# Reshaping a minibinder against a Pseudomonas DUF2591 protein

The target is a DUF2591 domain-containing protein from Pseudomonas: MTDLIEVKTADLVGEQLNWSLAIAVSLNPFVSPAQYGVPARVFIQQEGMFPVRYKPAVDWLVCGPLIEKHNISLHCPQSVGDVWAAWITGGGSDIAQAGDSALQAACRTIVAVKVGLLVQVPKELQP

The starting binder is a helical design of 64 residues: QVDEKEFIKLLNVVKEMVEKSKSKFKKIFQKIYDKVSSDYLKTGKVDEKDHEILVDLYIALKFQ

The two are predicted to dock like this:
């Protein structure tokens, strides 16, 4: 049983976001501990496979199908200092999320709709 | 990032793990290891992406 902390979905970054999205889409993630100069990080392991990194927040190949599946709308920054936004049509303002990137915004939105606006993440994934 | 001493230690550990592996993915693991090892030997420098790949390989081998 891993120690969990509560984090706002709107504040999810990095490995906390990767973890929360894996939970949201039912991939049964695990955390590799910090070791060999690398911090704690999220892995997934599908049946009959070896574990692989799960990084949808920075990996278009992984996140693109999720954006399509969940009908995510994206809005790019319109001026200096603006942010990305993501939403689902008809999902309400609570579900819409901002991000420093399109993928961060999209991932937060999927977490918001599937899990909620507060999520439990392993303590070791704190930045 | 990672110091070179830690990286070299991990190279040696993973080399042995691949050699002793009975995984059906052994050939893939060997190919990944050889790429990382070769990159280091060519430059004498630790590439950040290769470092992460090597740790990922370690995890894949550990959870066989």
């Amino acid at each position: 049983m891993t120690d969990l902390i509560e984090v706002k979905t709107a504040d999810l970054v990095g490995e906390q976001l990767n973890w929360s999205l894996a939970i949201a889409v039912s991939l049964n993630p695990f955390v590799s501990p910090a070791q060999y100069g690398v911090p704690a990080r999220v892995f997934i392991q599908q049946e009959g496979m070896f574990p692989v990194r799960y990084k949808p927040a920075v990996d278009w190949l992984v996140c693109g199908p999720l954006i399509e599946k969940h009908n995510i709308s994206l809005h790019c920054p319109q001026s200096v200092g603006d942010v990305w936004a993501a939403w689902i049509t008809g999902g309400g303002s609570d579900i819409a999320q901002a991000g420093d990137s399109a993928l961060q915004a999209a991932c937060r939105t999927i977490v918001a709709v599937k899990v909620g606006l507060l999520v439990q993440v392993p303590k070791e994934l704190q930045p | 990032q990672v110091d070179e001493k830690e990286f070299i230690k991990l190279l040696n550990v993973v080399k042995e793990m691949v050699e002793k592996s009975k995984s059906k993915f052994k050939k893939i693991f060997q190919k990944i290891y050889d790429k990382v090892s070769s990159d280091y030997l060519k430059t004498g420098k630790v590439d950040e992406k290769d470092h992460e790949i090597l740790v990922d390989l370690y995890i894949a081998l550990k959870f066989q």

The site centers on a patch of target strands displaying F30, S32, R41 and F43. One target loop beside it carries Q35, Y36, G37 and V38, and further loop residues include Q45, G48, M49, F50, P51 and R53. The binder lays helix 3 across the strands, reaches target Y36 with helix 1, and meets target F50 with helix 2 and the loop before it.

All structures and outcomes here come from computation, with no experiment behind them. Each mutant is built on and compared with the reference, meaning the best design so far.

## 1. L10M

Binder L10, in helix 1, rests against target Y36. Here is the prediction for L10M: binding is down. Methionine reaches the same ring, so the contacts do not explain the loss.

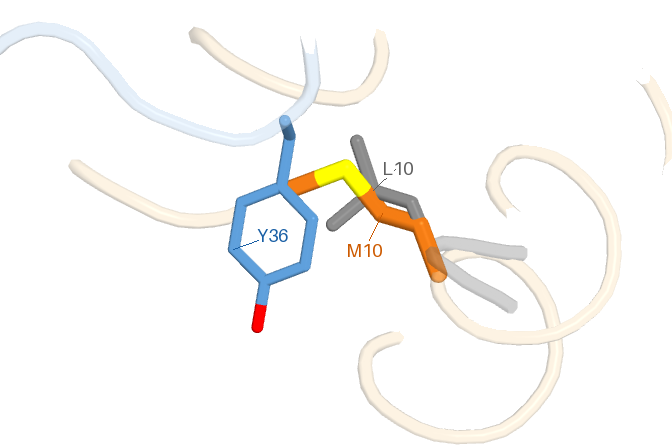
L10M beside target Y36, with the old side chain in gray, the new one in orange and the target in blue. Each close-up shows one of several predicted models, with close polar atoms joined by dashes; the description keeps to bonds found in a majority of the models.

## 2. I59Y

Binder I59, in helix 3, sits on the strands against target F30, S32 and F43. Under I59Y, predicted binding is much worse. The tyrosine keeps S32 and F43, reaches P33 and hydrogen bonds to Q35, but it leaves F30, and binder F63 comes off target P51. The ring is probably too large to sit where isoleucine does.

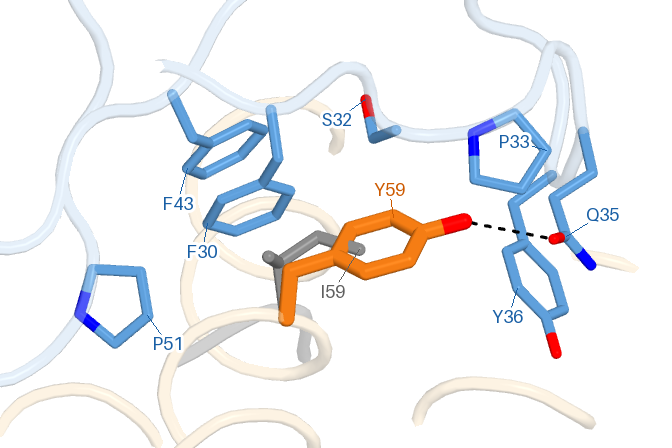
I59Y among target F30, S32, P33, Q35 and F43.

## 3. Y58L

Binder Y58 extends from helix 3 to target Q35 and Y36. The modelled effect of Y58L on binding is positive, and this mutant becomes the reference. Leucine gives up Q35 but stays against Y36. A smaller aliphatic side chain may fit beside that ring more comfortably than another tyrosine.

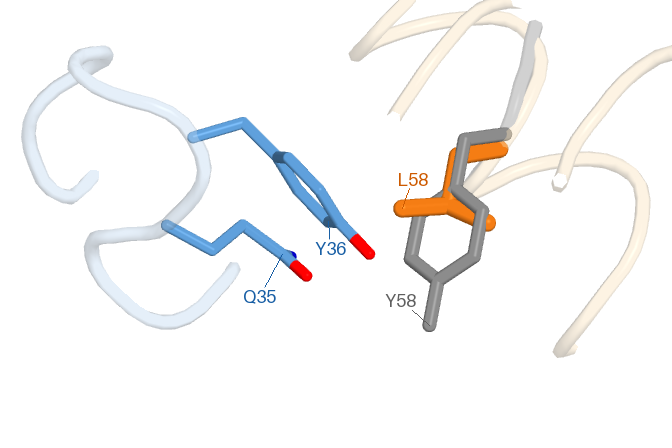
Y58L with target Q35 and Y36.

## 4. K62T

Binder K62, late in helix 3, only grazes target Q35. For K62T, the call is that predicted binding is flat, so lysine stays. Threonine makes no lasting contact with the target, while binder F25 picks up target G48. This peripheral position seems to contribute little.

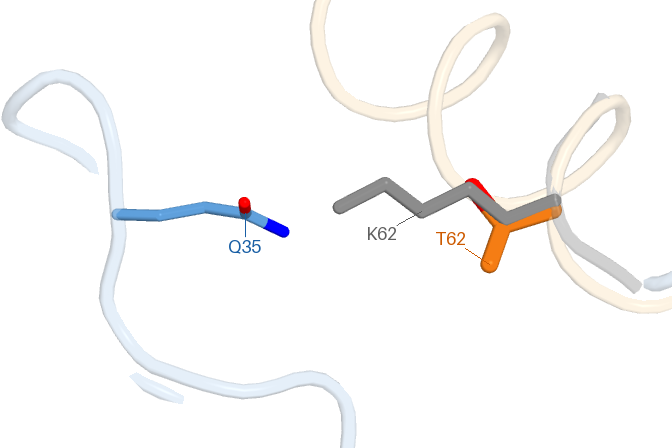
K62T near target Q35.

## 5. I59R

This change puts arginine where binder I59 meets target F30, S32 and F43. With I59R, binding is expected to be much worse. The mutant cannot be placed reliably on the target, so there are no new contacts to read. A plausible cause is the cost of burying a long, charged side chain against phenylalanines.

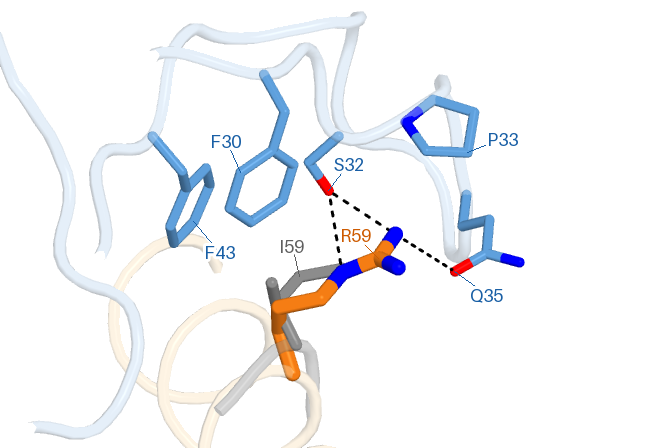
I59R with target F30, S32, P33, Q35 and F43.

## 6. D56L

Binder D56, in helix 3, forms a salt bridge with target R41 and lies against F43 and R53. The computed effect of D56L on binding is strongly negative. Leucine retains only F43. Binder E52 takes up a salt bridge with R41, but amid other shifts, binder F25, H51 and I59 lose target M49, V38 and S32, respectively. A hydrocarbon side chain is probably a poor partner for the arginines flanking this spot.

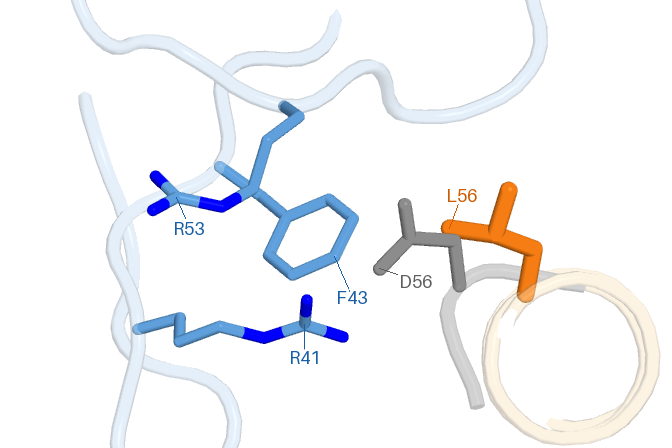
D56L with target R41, F43 and R53.

## 7. L10M/I59K

Binder L10 touches target Y36, and binder I59 covers target F30, S32 and F43. The prediction for L10M/I59K is that binding is sharply down. Methionine keeps Y36, whereas lysine abandons both phenylalanines, hydrogen bonds to target S32 and the P33 backbone, and lies along Q35 and Y36. Binder A60 and F63 also lose target F50 and F30, respectively. Uncovering the aromatic patch may be the main cost, though the lysine is not tested alone.

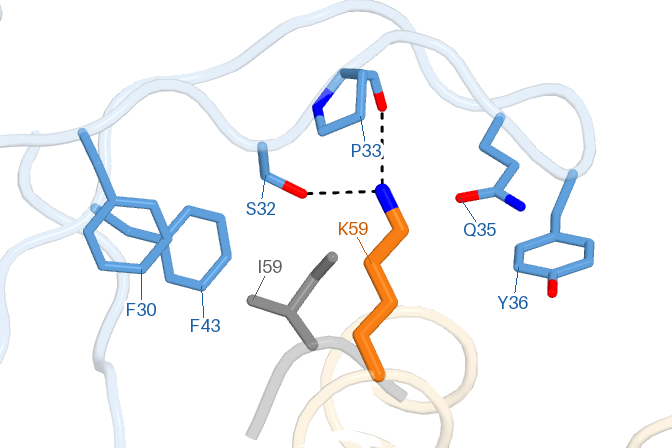
I59K among target F30, S32, P33, Q35, Y36 and F43.

## 8. A60S

Binder A60, in helix 3, sets its methyl group against target F50. Under A60S, modelled binding is much worse. Serine keeps F50 and adds a hydrogen bond to the backbone of target P51, so the contacts alone do not account for the drop. Perhaps stripping water from a hydroxyl in this nonpolar corner costs more than the bond returns.

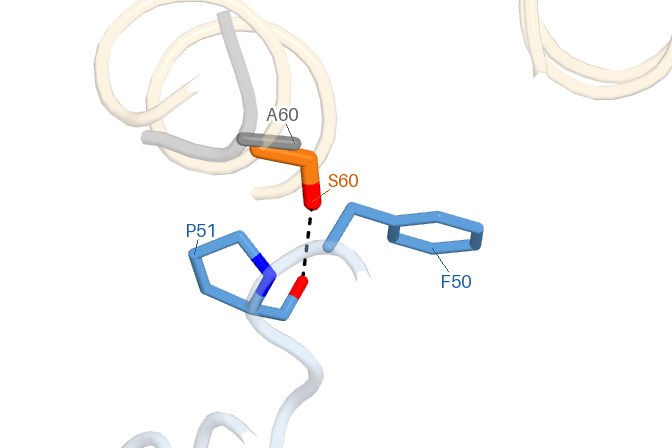
A60S beside target F50 and P51.

## 9. K24L/Q64V

Both binder residues lie outside the helices: K24 brushes target G48, and the terminal Q64 leans on target F50. The predicted effect of K24L/Q64V on binding is negative. Leucine finds no stable partner, and valine only skims F50. Binder H51 also loses target V38, and binder I59 loses target F30 and S32. Helix 3 may be seated less well, but neither change can be singled out.

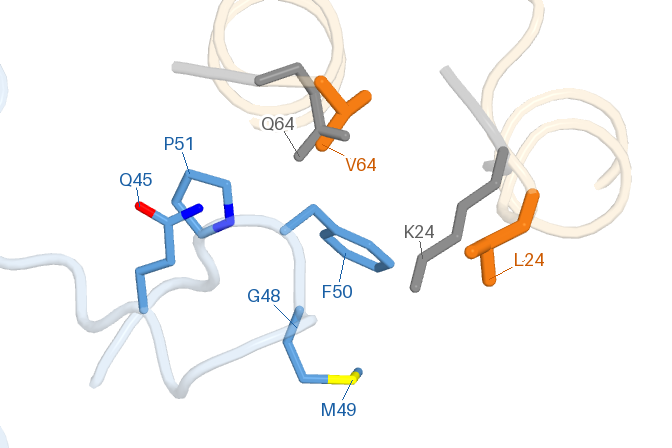
Q64V and K24L with target Q45, G48, M49, F50 and P51.

## 10. F25Y/I59M

Binder F25 lies in a loop against target M49 and F50, while binder I59 faces target F30, S32 and F43. Here is the computed call for F25Y/I59M: binding is essentially flat, and the reference stands. Both new side chains keep their predecessors' partners. Methionine, nonpolar and flexible, apparently adapts to the aromatic patch, at least in this pairing.

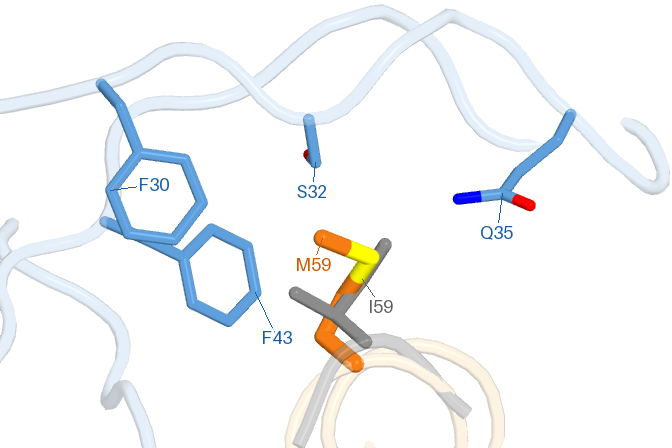
I59M with target F30, S32, Q35 and F43.

## 11. K9Y/F63I

Binder K9, in helix 1, makes glancing contact with target Y36, and binder F63, just past helix 3, rests on target F30 and P51. Under K9Y/F63I, predicted binding is about the same, and neither change is kept. Tyrosine has no persistent target contact, while isoleucine holds both F30 and P51. This suggests that position 63 does not need an aromatic ring.

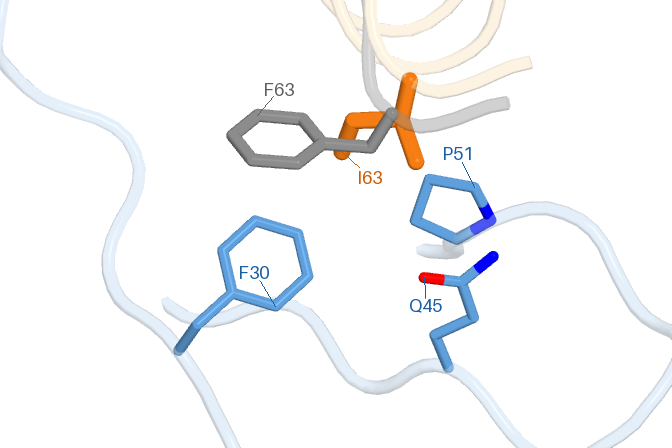
F63I with target F30, Q45 and P51.

## 12. F25I/V55L

Binder F25 spans target M49 and F50, and binder V55, in helix 3, meets target V38. The expected effect of F25I/V55L on binding is negative. Isoleucine keeps only F50, while leucine adds target Q35. Helix 1 gains contact with the target's Y36 loop, but binder I59 slips from target F30 and S32 toward P51, and binder F63 also leaves F30. Either extra bulk at 55 or the missing ring at 25 could be responsible.

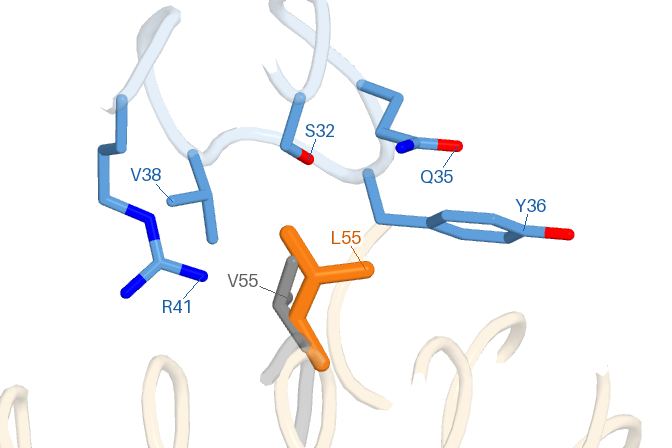
V55L among target S32, Q35, Y36, V38 and R41.

## 13. D56S

Binder D56 pairs its charge with target R41 and touches F43 and R53. For D56S, the prediction is that binding falls steeply. Serine still hydrogen bonds to R41 and touches F43, but the salt bridge and the R53 contact are gone. Taken with D56L, this suggests that the site needs the carboxylate, and that polarity alone is insufficient.

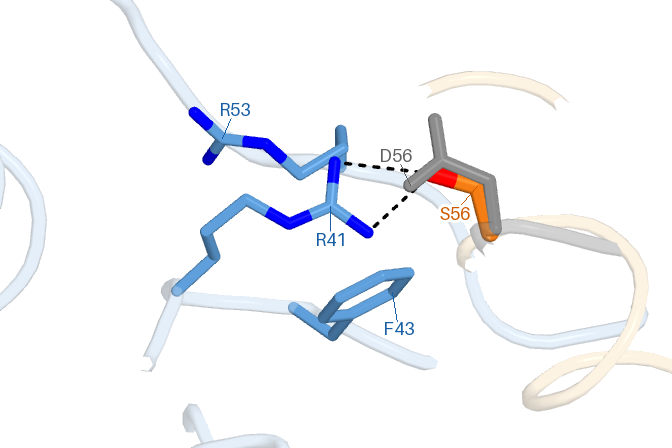
D56S with target R41, F43 and R53.

## 14. I59V/F63K/Q64N

Binder I59 contacts target F30, S32 and F43, binder F63 contacts target F30 and P51, and binder Q64 contacts target F50. Under I59V/F63K/Q64N, modelled binding is better, and all three changes enter the reference.

Valine keeps both phenylalanines and releases S32. Lysine still lies on F30 and P51, presumably through its methylenes, and asparagine lightly touches target Q45, F50 and P51. Binder I28, V55 and A60 gain target F50, Q35 and P51, respectively. Less bulk may let this end of the binder settle closer, though the credit cannot be divided.

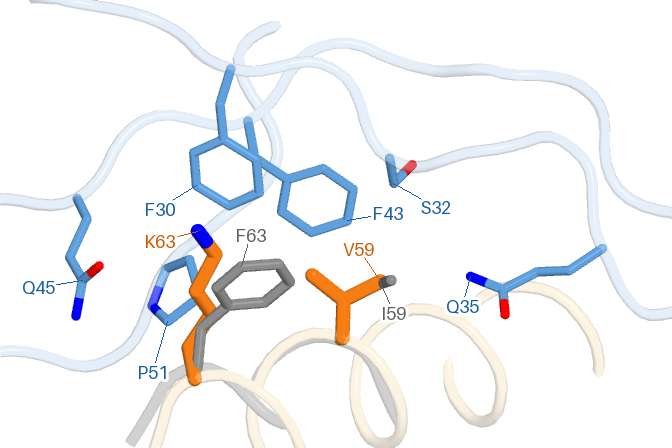
I59V and F63K with target F30, S32, F43, Q45 and P51.

## 15. V55G/K63N

Binder V55 now touches target Q35 and V38, and binder K63 lies on target F30 and P51. The computed effect of V55G/K63N on binding is positive, making this the reference.

Glycine only skims target V38 and R41. Asparagine keeps F30 and P51, and its backbone hydrogen bonds to target Q45. Binder E6, K9 and V13 close around target Y36, while binder I28 and A60 give up their recent gains. Glycine usually costs helix stability, but the space it frees might let helix 1 approach. The two changes are not tested separately.

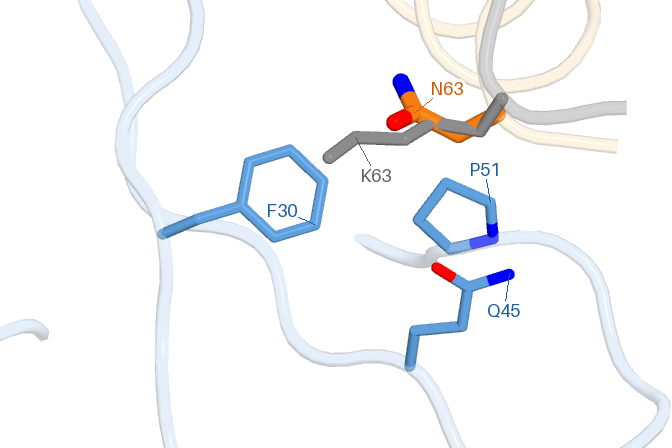
K63N with target F30, Q45 and P51.

## 16. K24H/H51S/D56Y

Binder K24 grazes target G48. In helix 3, binder H51 hydrogen bonds to the target Y36 backbone and touches G37 and V38, while binder D56 engages target R41, F43 and R53. The call for K24H/H51S/D56Y is that predicted binding is far down. No trustworthy arrangement of the complex emerges. Removing the salt bridge and the hydrogen bond together is a likely cause, but the individual costs are unknown.

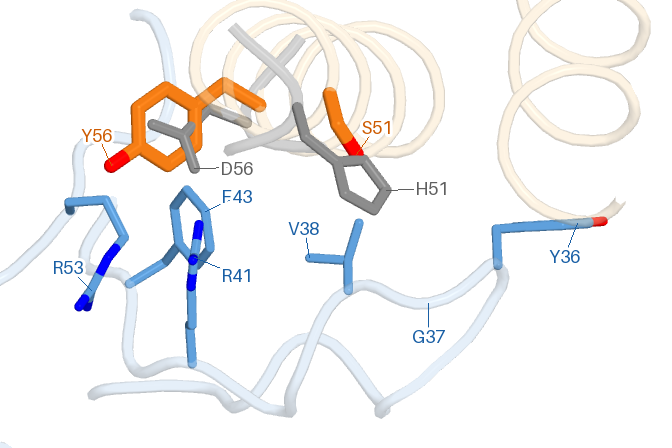
D56Y and H51S with target Y36, G37, V38, R41, F43 and R53.

## 17. L10M

Binder L10 still rests on target Y36, now alongside its helix 1 neighbors. Under L10M in this background, predicted binding is largely unaffected, and leucine stays. Methionine holds Y36, while binder V13 loses that ring and binder V59 loses target P51. The same change is unfavorable in the starting design, so its cost seems to depend on context.

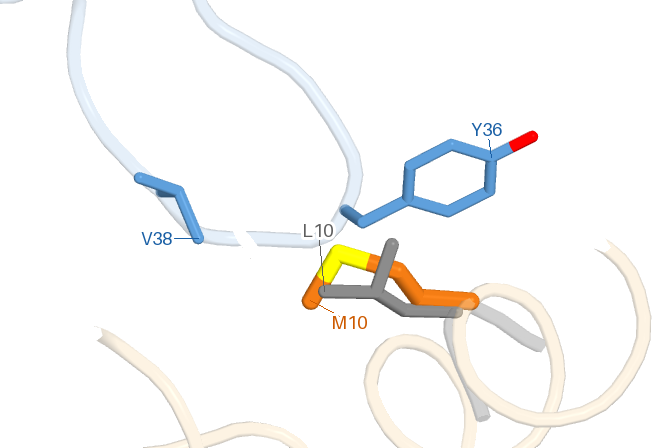
L10M with target Y36 and V38.

## 18. E6D/N63Q

Binder E6, in helix 1, touches target Y36 and G37, and binder N63 lies on target F30 and P51 with its backbone bonded to Q45. The modelled effect of E6D/N63Q on binding is roughly neutral, leaving the reference in place. Both residues keep their packing partners, but the Q45 hydrogen bond disappears. That bond is therefore probably not essential.

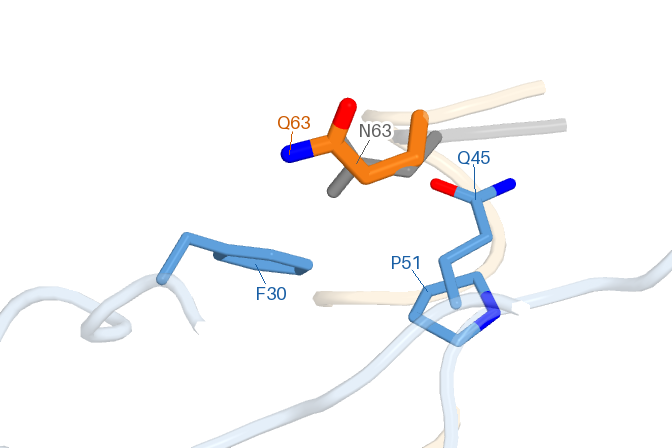
N63Q with target F30, Q45 and P51.

## 19. V59I/N63L

Binder V59 sits on target F30, F43 and P51, and binder N63 engages target F30, P51 and Q45. Here is the prediction for V59I/N63L: binding is down by a wide margin, so neither change is kept. Isoleucine trades P51 for target S32, and leucine keeps F30 and P51 without the Q45 bond. These modest shifts do not explain so large a loss, particularly as earlier designs accommodate I59 with a nonpolar residue at 63. The added bulk may suit the G55 background poorly.

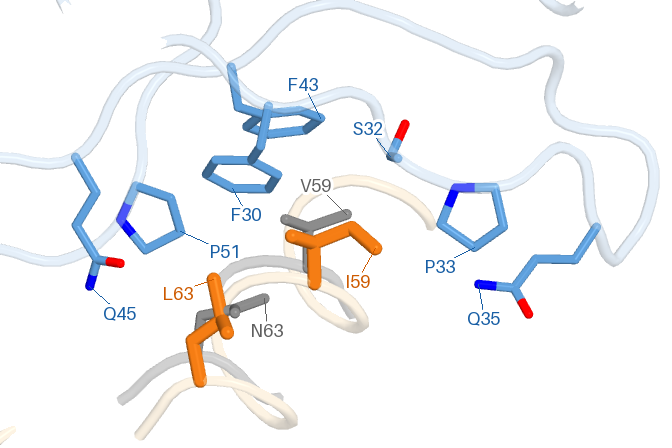
V59I and N63L with target F30, S32, F43, Q45 and P51.

## The final design and what the target wants

The best design is mutant 15, which carries V55G/Y58L/I59V/F63N/Q64N relative to the start and is predicted to bind far better, with a confidently modelled interface.

Its sequence is: QVDEKEFIKLLNVVKEMVEKSKSKFKKIFQKIYDKVSSDYLKTGKVDEKDHEILGDLLVALKNN

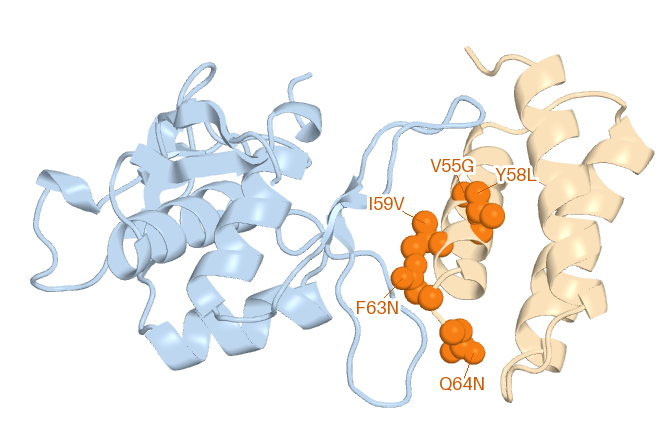
The final complex, with the target in pale blue, the binder in pale orange and side chains that differ from the start as orange spheres.

The predictions favor a helix 3 that matches both the charged and the aromatic parts of the target strands. Keep aspartate at binder position 56, facing target R41 and R53, since leucine and serine both fare badly. At binder position 59, use a modest nonpolar side chain against target F30 and F43. Valine appears in the best design, isoleucine and methionine serve in earlier backgrounds, and every mutant with tyrosine, arginine or lysine there does much worse. Keep alanine at binder position 60 against target F50, where even a hydroxyl is costly.

Around target Y36, the predictions favor leucines at binder positions 10 and 58, with binder E6, K9 and V13 surrounding the ring and binder H51 bonding to its backbone. Across the site, binder F25 and F29 cover target F50. Smaller residues at binder positions 55, 63 and 64 accompany the gains in predicted binding, although only in combinations, so G55, V59, N63 and N64 are best carried as a set. Above all, avoid removing the charge at 56, adding polarity at 59 or 60, or enlarging 59 and 63 together.